# Minibinder design review: a CRISPR-associated protein from Eubacteriales

Target, a Eubacteriales CRISPR-associated protein: MNFINLSNHPSSGWGEEQKQAAKQWGTIIDYPFPEVNAQSSTQNIKELAETIVISVLKKNPSAIMCQGEMTLTYQLVKLFKEKGLTVLAACSERKISETILPDGTYQKKAVFQFVKFREY

Starting binder: SEELERLKELIREAMRKAEEGDYDEVYDLKDAIEEVVEEIEDEDAKYYIRQSADFFLDEGEMLYEDEDEEKKEFAKVLFENHGDQLLDLIEQYQ

Predicted complex (target, then binder):
């Protein structure tokens, strides 16, 4: 059984906690979320979602993390849930990290830290 | 690396054939692409490139197998998108 990462955030870049959370459902398989043409009609987006679902289902998913362009994401979530699949989003929180550089000055960065997967 | 450059050439060729409507030629490139993926020495790169290539090639099969021209159009959109993303992924390891 497989955990499908349907997003543009490859699992190679995930922290260990996020990888371990996903592995509760199965082996992580990355499915890159496609770019959505701004000119596409609503019907085009529905049909594109149907094509994506066909591909994803061949990989025997137990769960799918689905995050991308909002209108395609909605159609995908709807279709996967209609098939009884668990559909998730990664929930992260923004934290400020401060580092003192060798010259004594401060560097501030926004860091996004994975918290959990949440069901749609 | 030499295998990564060859892989990019094969992917670009597959994408050109799809643009020309030569879907049987796309299908014929599958074995060559899979062979070069397995020649990748960096095991981390091989793991992620193989996954992306598998979806790209599955979409290529949809172009070859599907009789519905409307469904082929959507498979073609995914094929082109994933082809570009696969090329970008390969570049990250060079």
């Amino acid at each position: 059984m497989n955990f499908i990462n349907l997003s543009n955030h490859p699992s190679s870049g995930w922290g260990e906690e996020q990888k371990q959370a996903a592995k509760q459902w199965g082996t992580i398989i990355d499915y890159p979320f496609p770019e959505v043409n701004a000119q596409s009609s609503t019907q085009n987006i529905k049909e594109l979602a149907e094509t994506i679902v066909i591909s994803v289902l061949k990989k025997n998913p137990s769960a799918i993390m689905c995050q991308g362009e909002m209108t395609l994401t909605y159609q995908l979530v709807k279709l996967f849930k209609e098939k009884g699949l668990t559909v998730l989003a990664a929930c992260s929180e923004r934290k400020i990290s401060e580092t003192i550089l060798p010259d004594g000055t401060y560097q501030k960065k926004a860091v996004f830290q994975f918290v959990k997967f949440r069901e749609y | 690396s030499e295998e990564l450059e060859r892989l990019k050439e094969l992917i670009r060729e597959a994408m050109r054939k799809a643009e020309e409507g030569d879907y049987d030629e796309v299908y014929d490139l599958k074995d060559a692409i899979e062979e070069v993926v397995e020649e990748i020495e960096d095991e981390d790169a091989k793991y992620y490139i193989r996954q992306s290539a598998d979806f790209f090639l599955d979409e290529g099969e949809m172009l070859y197998e599907d009789e519905d021209e409307e469904k082929k159009e959507f498979a073609k959109v995914l094929f082109e998108n994933h082809g570009d993303q696969l090329l970008d992924l390969i570049e990250q390891y060079q």

Nothing here is measured experimentally; all structures and binding effects are computational predictions.

## Charges facing the target helix

Trial 1 makes Glu70Ser on binder helix 4, and predicted affinity stays about level with the starting design, which remains the baseline. Serine removes a negative charge near target Glu47 but makes no steady contact, while binder Met62 loses its packing against target Ile54. Relieving the repulsion alone appears insufficient.

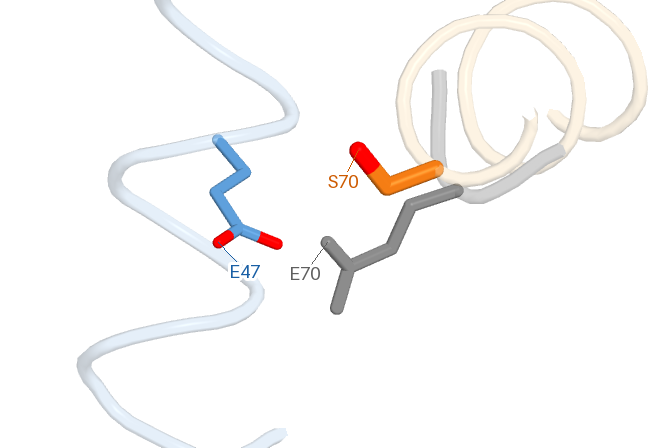
Glu70Ser near target Glu47, with the old side chain gray, the new one orange and target residues blue. Each close-up shows one of several predicted models, with close polar atoms joined by dashes; the description keeps to bonds found in a majority of the models.

With Asp58Trp on helix 3 in trial 2, recognition of the target is expected to deteriorate. Aspartate forms a salt bridge with target Lys59, which a bulky, neutral ring cannot reproduce. The variant has no reliable pose, so this explanation is an inference.

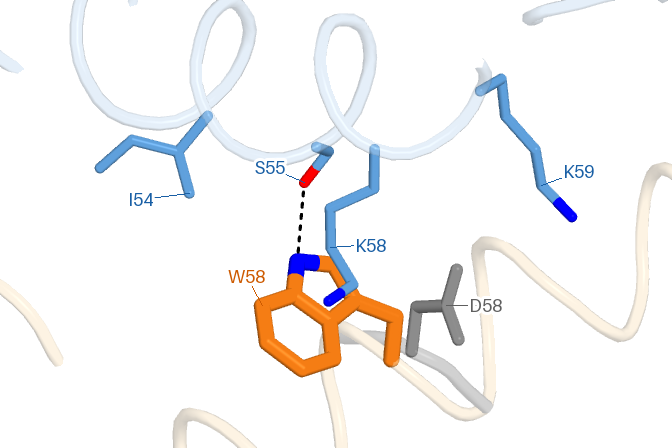
Asp58Trp with target Ile54, Ser55, Lys58 and Lys59.

## The target strand and its surroundings

Trial 3, Asn81Val+His82Phe on helix 4, is predicted to lower affinity. Binder Asn81 lies against target Pro34 and Glu35, and binder His82 against target Tyr31 and Pro32; they hydrogen-bond to the backbone of Glu35 and Pro32, respectively. Neither new side chain can make such bonds, though without a dependable pose their separate effects are unclear.

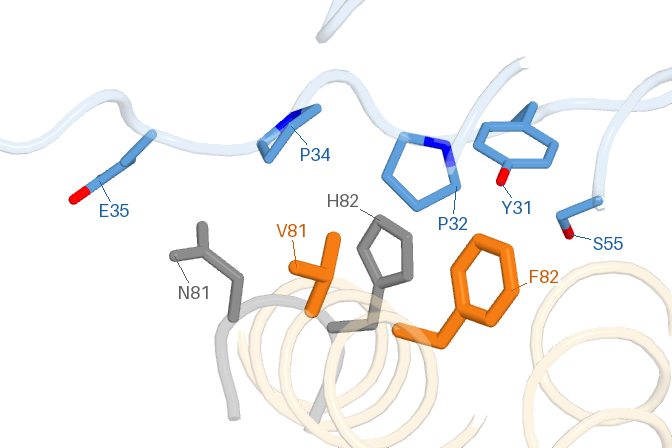
Asn81Val+His82Phe with target Tyr31, Pro32, Pro34 and Glu35.

Bearing Gln51Leu+Phe55Arg on helix 3 in trial 4, the binder is modelled to bind less strongly. The glutamine hydrogen-bonds to the target backbone at Ile28 and Asp30, and the phenylalanine covers target Ile29, Asp30, Tyr31 and Lys59. Leucine cannot keep those bonds, and arginine brings charge to a partly nonpolar patch. Either could matter, and the variant's placement is uncertain.

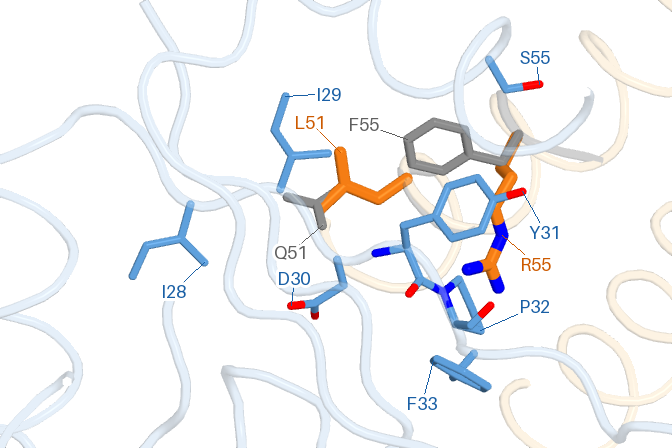
Gln51Leu+Phe55Arg laid onto the earlier design's pose, with target Ile28, Ile29, Asp30 and Tyr31.

For Asp54Gly on helix 3, trial 5 predicts a decline from the baseline. Aspartate only grazes target Lys59, and the variant cannot be placed reliably. Lost charge attraction may contribute, as may glycine's tendency to destabilize helices.

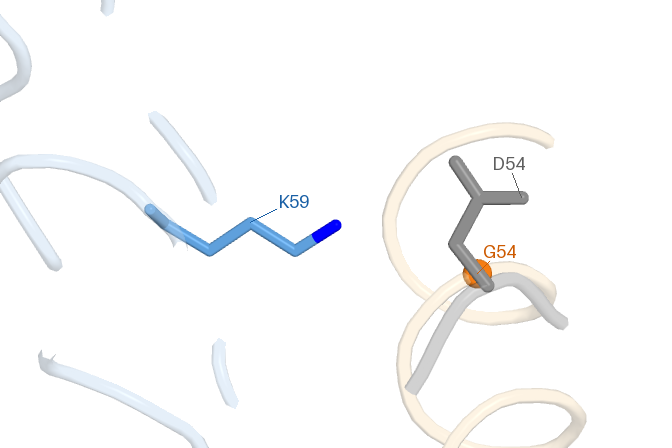
Asp54Gly beside target Lys59.

Swapping in Gln51Phe in trial 6 is expected to leave a weaker binder. Phenylalanine cannot make glutamine's hydrogen bonds to the target strand and may be too bulky beside target Ile29, although no trustworthy pose confirms this.

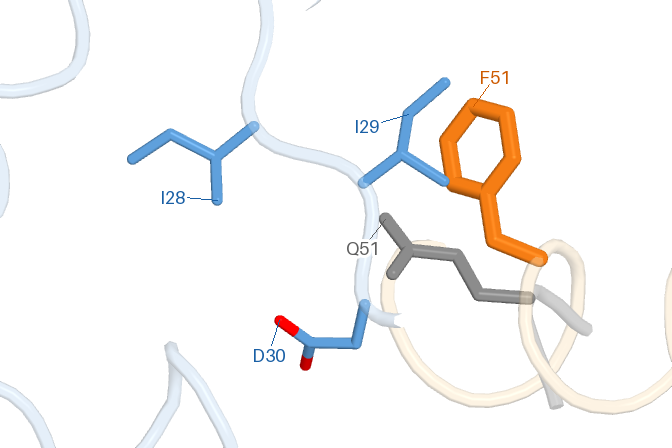
Gln51Phe with target Ile28, Ile29 and Asp30.

After Glu59Asn on helix 3, trial 7 shows a computed loss in affinity. Glutamate hydrogen-bonds to target Tyr31, which the shorter, neutral asparagine may fail to reach. Its new contacts are unresolved.

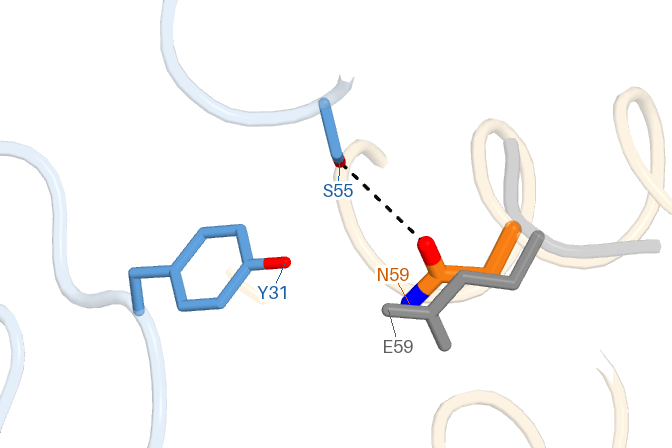
Glu59Asn with target Tyr31 and Ser55.

With Gln51Ser+Asp84Lys in trial 8, recognition is predicted to improve, and both edits enter the baseline. Serine gives up glutamine's backbone bonds and only brushes target Ile29 and Asp30. Binder position 84, on helix 4, has no steady target contact before or after. A small residue may fit the strand more easily, but the contacts do not explain the gain, and neither edit is isolated.

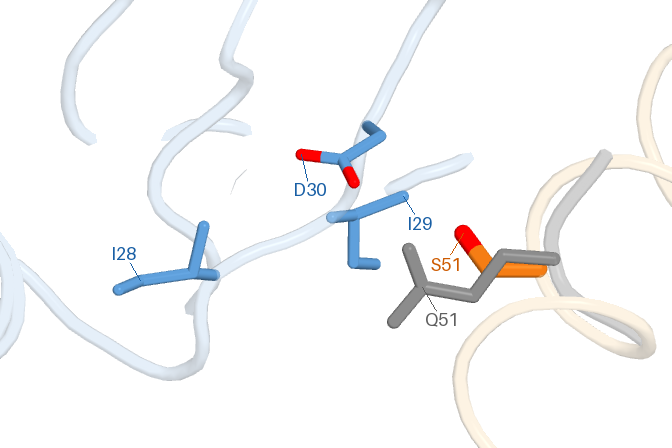
Gln51Ser with target Ile28, Ile29 and Asp30.

Trial 9, Tyr47Phe+Phe55Met on helix 3, is predicted to lower affinity sharply. The first edit removes the hydroxyl that bonds to the backbone of target Ile28. The second replaces a ring resting on target Ile29, Tyr31, Ser55 and Lys59 with a flexible chain. No reliable pose emerges, and either loss could be responsible.

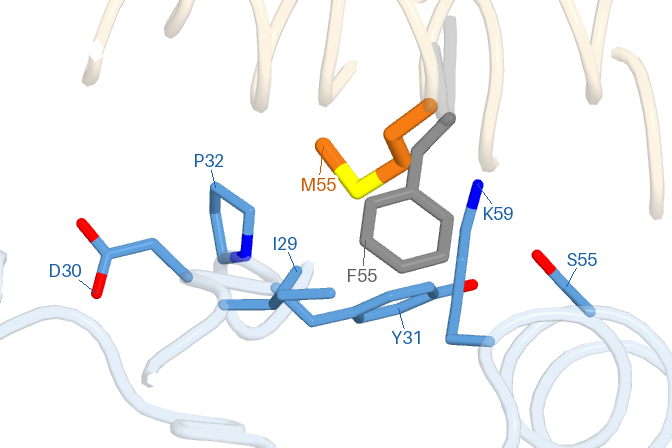
Phe55Met with target Ile29, Tyr31, Ser55 and Lys59.

Bearing Ser51Trp+Asp58Gln in trial 10, the binder is expected to bind far less strongly. Both original residues make only light contact in this baseline, serine with target Ile29 and Asp30 and aspartate with target Lys58. Crowding by tryptophan and loss of a negative charge are both plausible causes, but the variant's position is uncertain.

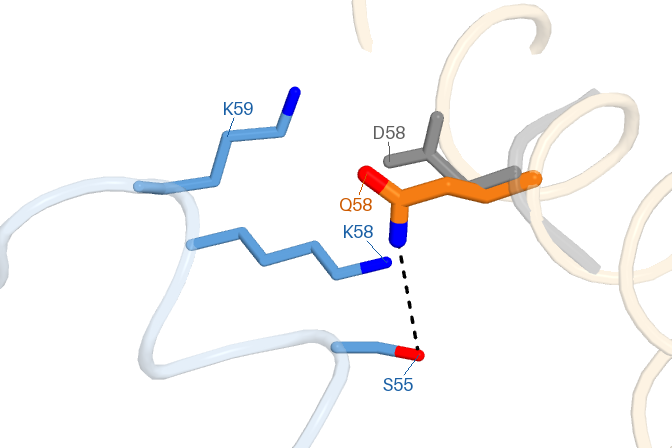
Asp58Gln with target Ser55, Lys58 and Lys59.

## Along the target helix

For Glu70Arg, trial 11 predicts an improvement, and the edit joins the baseline. Where glutamate sits near the like charge of target Glu47, arginine packs against that residue, forms a salt bridge with it and hydrogen-bonds to target Asn44. Since serine here changes little, the benefit probably comes from the added interactions.

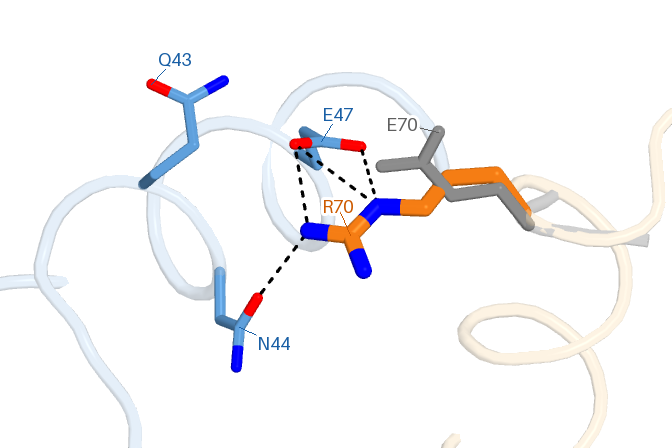
Glu70Arg with target Gln43, Asn44 and Glu47.

Swapping in Met62Gln on helix 3 in trial 12 leaves a much weaker predicted binder. Methionine lightly touches target Thr51, Ile54, Ser55 and Lys58, while glutamine reaches only Lys58. Contacts elsewhere are both gained and lost. A nonpolar chain may suit this surface better, though such light contacts hardly explain the size of the drop.

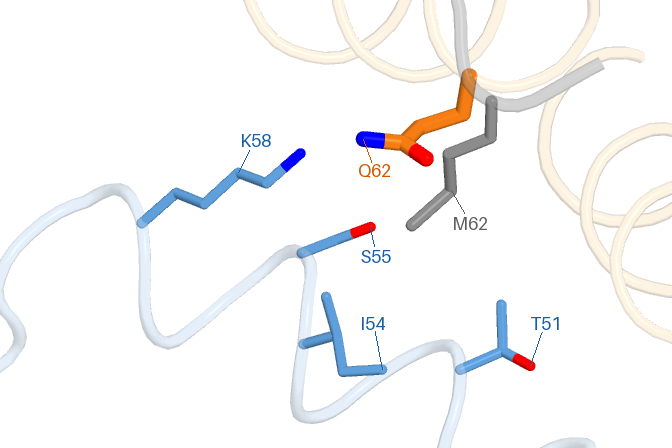
Met62Gln with target Thr51, Ile54, Ser55 and Lys58.

After Asp54Ala, trial 13 shows a large computed loss in affinity. In this baseline the aspartate forms a salt bridge with target Lys59, which alanine merely grazes. Binder Ser51 and Asn81 also lose hydrogen bonds to the target backbone, despite some new packing elsewhere. Because alanine favors helices, the missing carboxylate is the likelier cause shared with Asp54Gly.

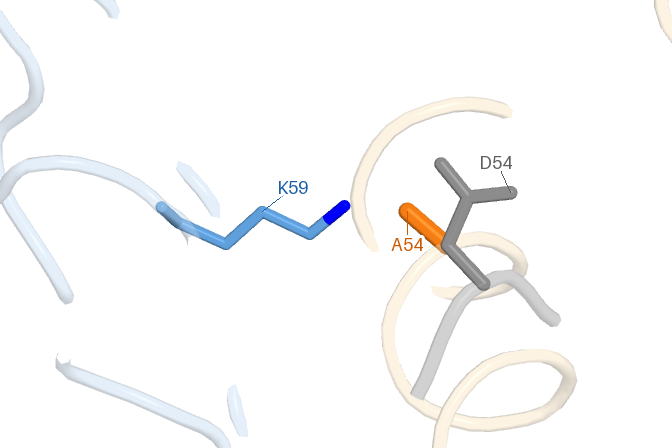
Asp54Ala beside target Lys59.

## Around target Pro32 and Pro34

With Ala75Glu+His82Asn on helix 4 in trial 14, recognition is expected to deteriorate greatly. Binder position 75 scarcely meets target Thr51 either way. Asparagine still rests on target Pro32 but loses histidine's backbone bond there and its packing on target Tyr31. The salt bridge from binder Asp54 also disappears. These losses may explain the result, but the added glutamate could contribute.

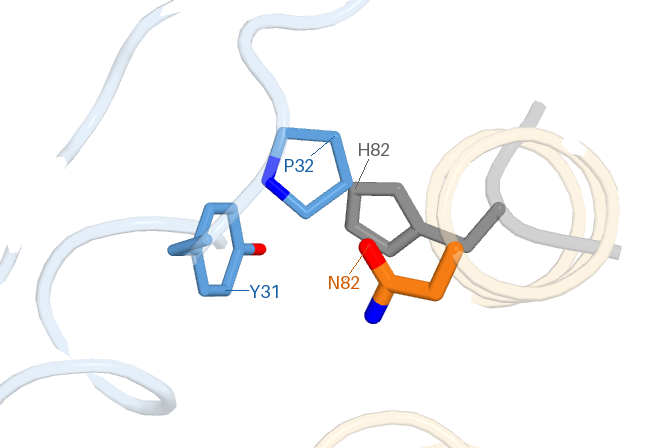
His82Asn with target Tyr31 and Pro32.

Trial 15, His82Phe alone, is predicted to lower affinity severely. Phenylalanine keeps a ring but cannot hydrogen-bond to the backbone of target Pro32, and the variant has no dependable pose. Taken with the asparagine variant, this suggests that the site favors histidine's combination of ring and polar nitrogen.

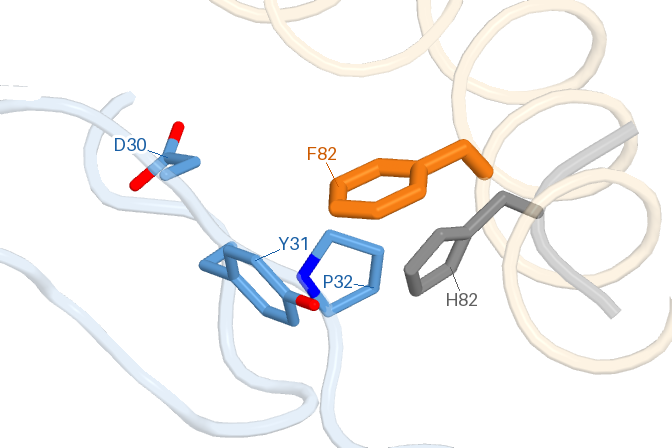
His82Phe with target Asp30, Tyr31 and Pro32.

Bearing Gln85Asp+Leu87Ile on helix 4 in trial 16, the binder is modelled to bind about as strongly, and neither edit is kept. Aspartate stays against target Pro32 but loses glutamine's bond to the backbone of target Phe33; neither residue at binder position 87 makes steady contact. Binder Asp58 and Glu59 gain polar contacts while Ser51 and Asp54 lose theirs, so the changes may balance.

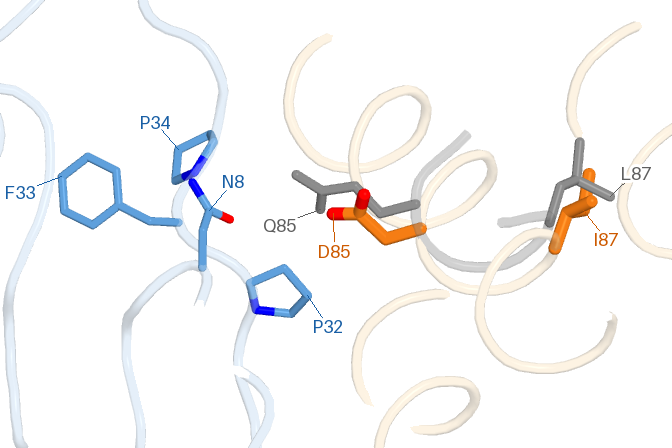
Gln85Asp+Leu87Ile with target Asn8, Pro32, Phe33 and Pro34.

For Ser52Tyr on helix 3, trial 17 predicts a large improvement, and the edit is carried forward. Serine hardly reaches target Pro32, whereas tyrosine lies against both Pro32 and target Asp30. Aromatic rings pack well on proline, so the tyrosine probably covers surface that serine leaves open.

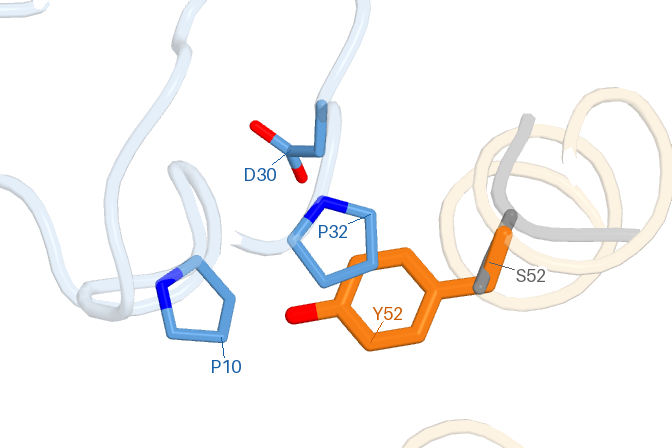
Ser52Tyr with target Pro10, Asp30 and Pro32.

Swapping in Ser51Gln+Leu78Trp in trial 18 is expected to leave a far weaker binder. The serine now rests on target Asp30, and the leucine, on helix 4, nestles among target Pro34, Leu48, Thr51 and Ile52. Tryptophan may overfill that largely nonpolar site, and glutamine may crowd the strand. With paired edits and no reliable pose, the cause remains open.

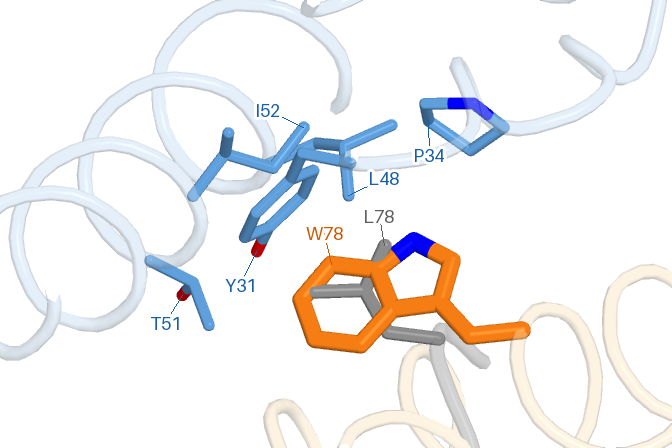
Leu78Trp with target Pro34, Leu48, Thr51 and Ile52.

After Tyr52Thr+Arg70Glu, trial 19 shows a steep computed loss in affinity. Threonine keeps contact with target Pro32 but loses target Asp30. Glutamate gives up arginine's bonds to target Asn44 and Glu47 and restores the like-charge pairing. Binder Asp58 also loses its bonds to target Ser55 and Lys58. Both edits remove residues favored in single trials, so both probably contribute.

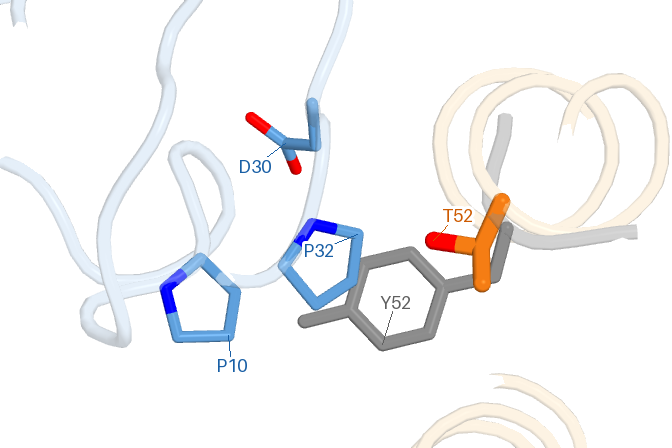
Tyr52Thr with target Pro10, Asp30 and Pro32.

## The whole interface

The best design is the baseline from trial 17, carrying Gln51Ser+Ser52Tyr+Glu70Arg+Asp84Lys. It is predicted to bind far better than the start, and its interface is modelled with confidence.

Final binder: SEELERLKELIREAMRKAEEGDYDEVYDLKDAIEEVVEEIEDEDAKYYIRSYADFFLDEGEMLYEDEDERKKEFAKVLFENHGKQLLDLIEQYQ

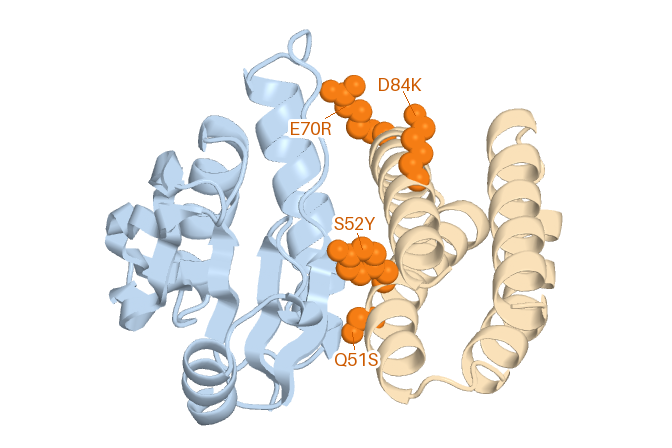
The final complex, with the target pale blue, the binder pale orange and side chains that differ from the start as orange spheres.

On binder helix 3, the predictions favor tyrosine at 52 against target Asp30 and Pro32, aspartates at 54 and 58 facing target Lys59 and Lys58, methionine at 62 and glutamate at 59. They also favor a small residue at 51, the hydroxyl of Tyr47 and the ring of Phe55, although these preferences rest largely on paired edits.

On binder helix 4, they favor arginine at 70 opposite target Glu47 and histidine at 82 bonding to the backbone of target Pro32. Binder Phe74 and Leu78 supply nonpolar packing, and Asn81 bonds to the target loop, but Phe74 is never varied and the other two change only in pairs. Binder Gln85 appears more tolerant.

The predictions argue against bulky rings at binder positions 51 and 58, and possibly 78. They also disfavor removing the charge at 54, placing polar glutamine at 62, and trading the hydrogen-bonding ring at 82 for a purely nonpolar one.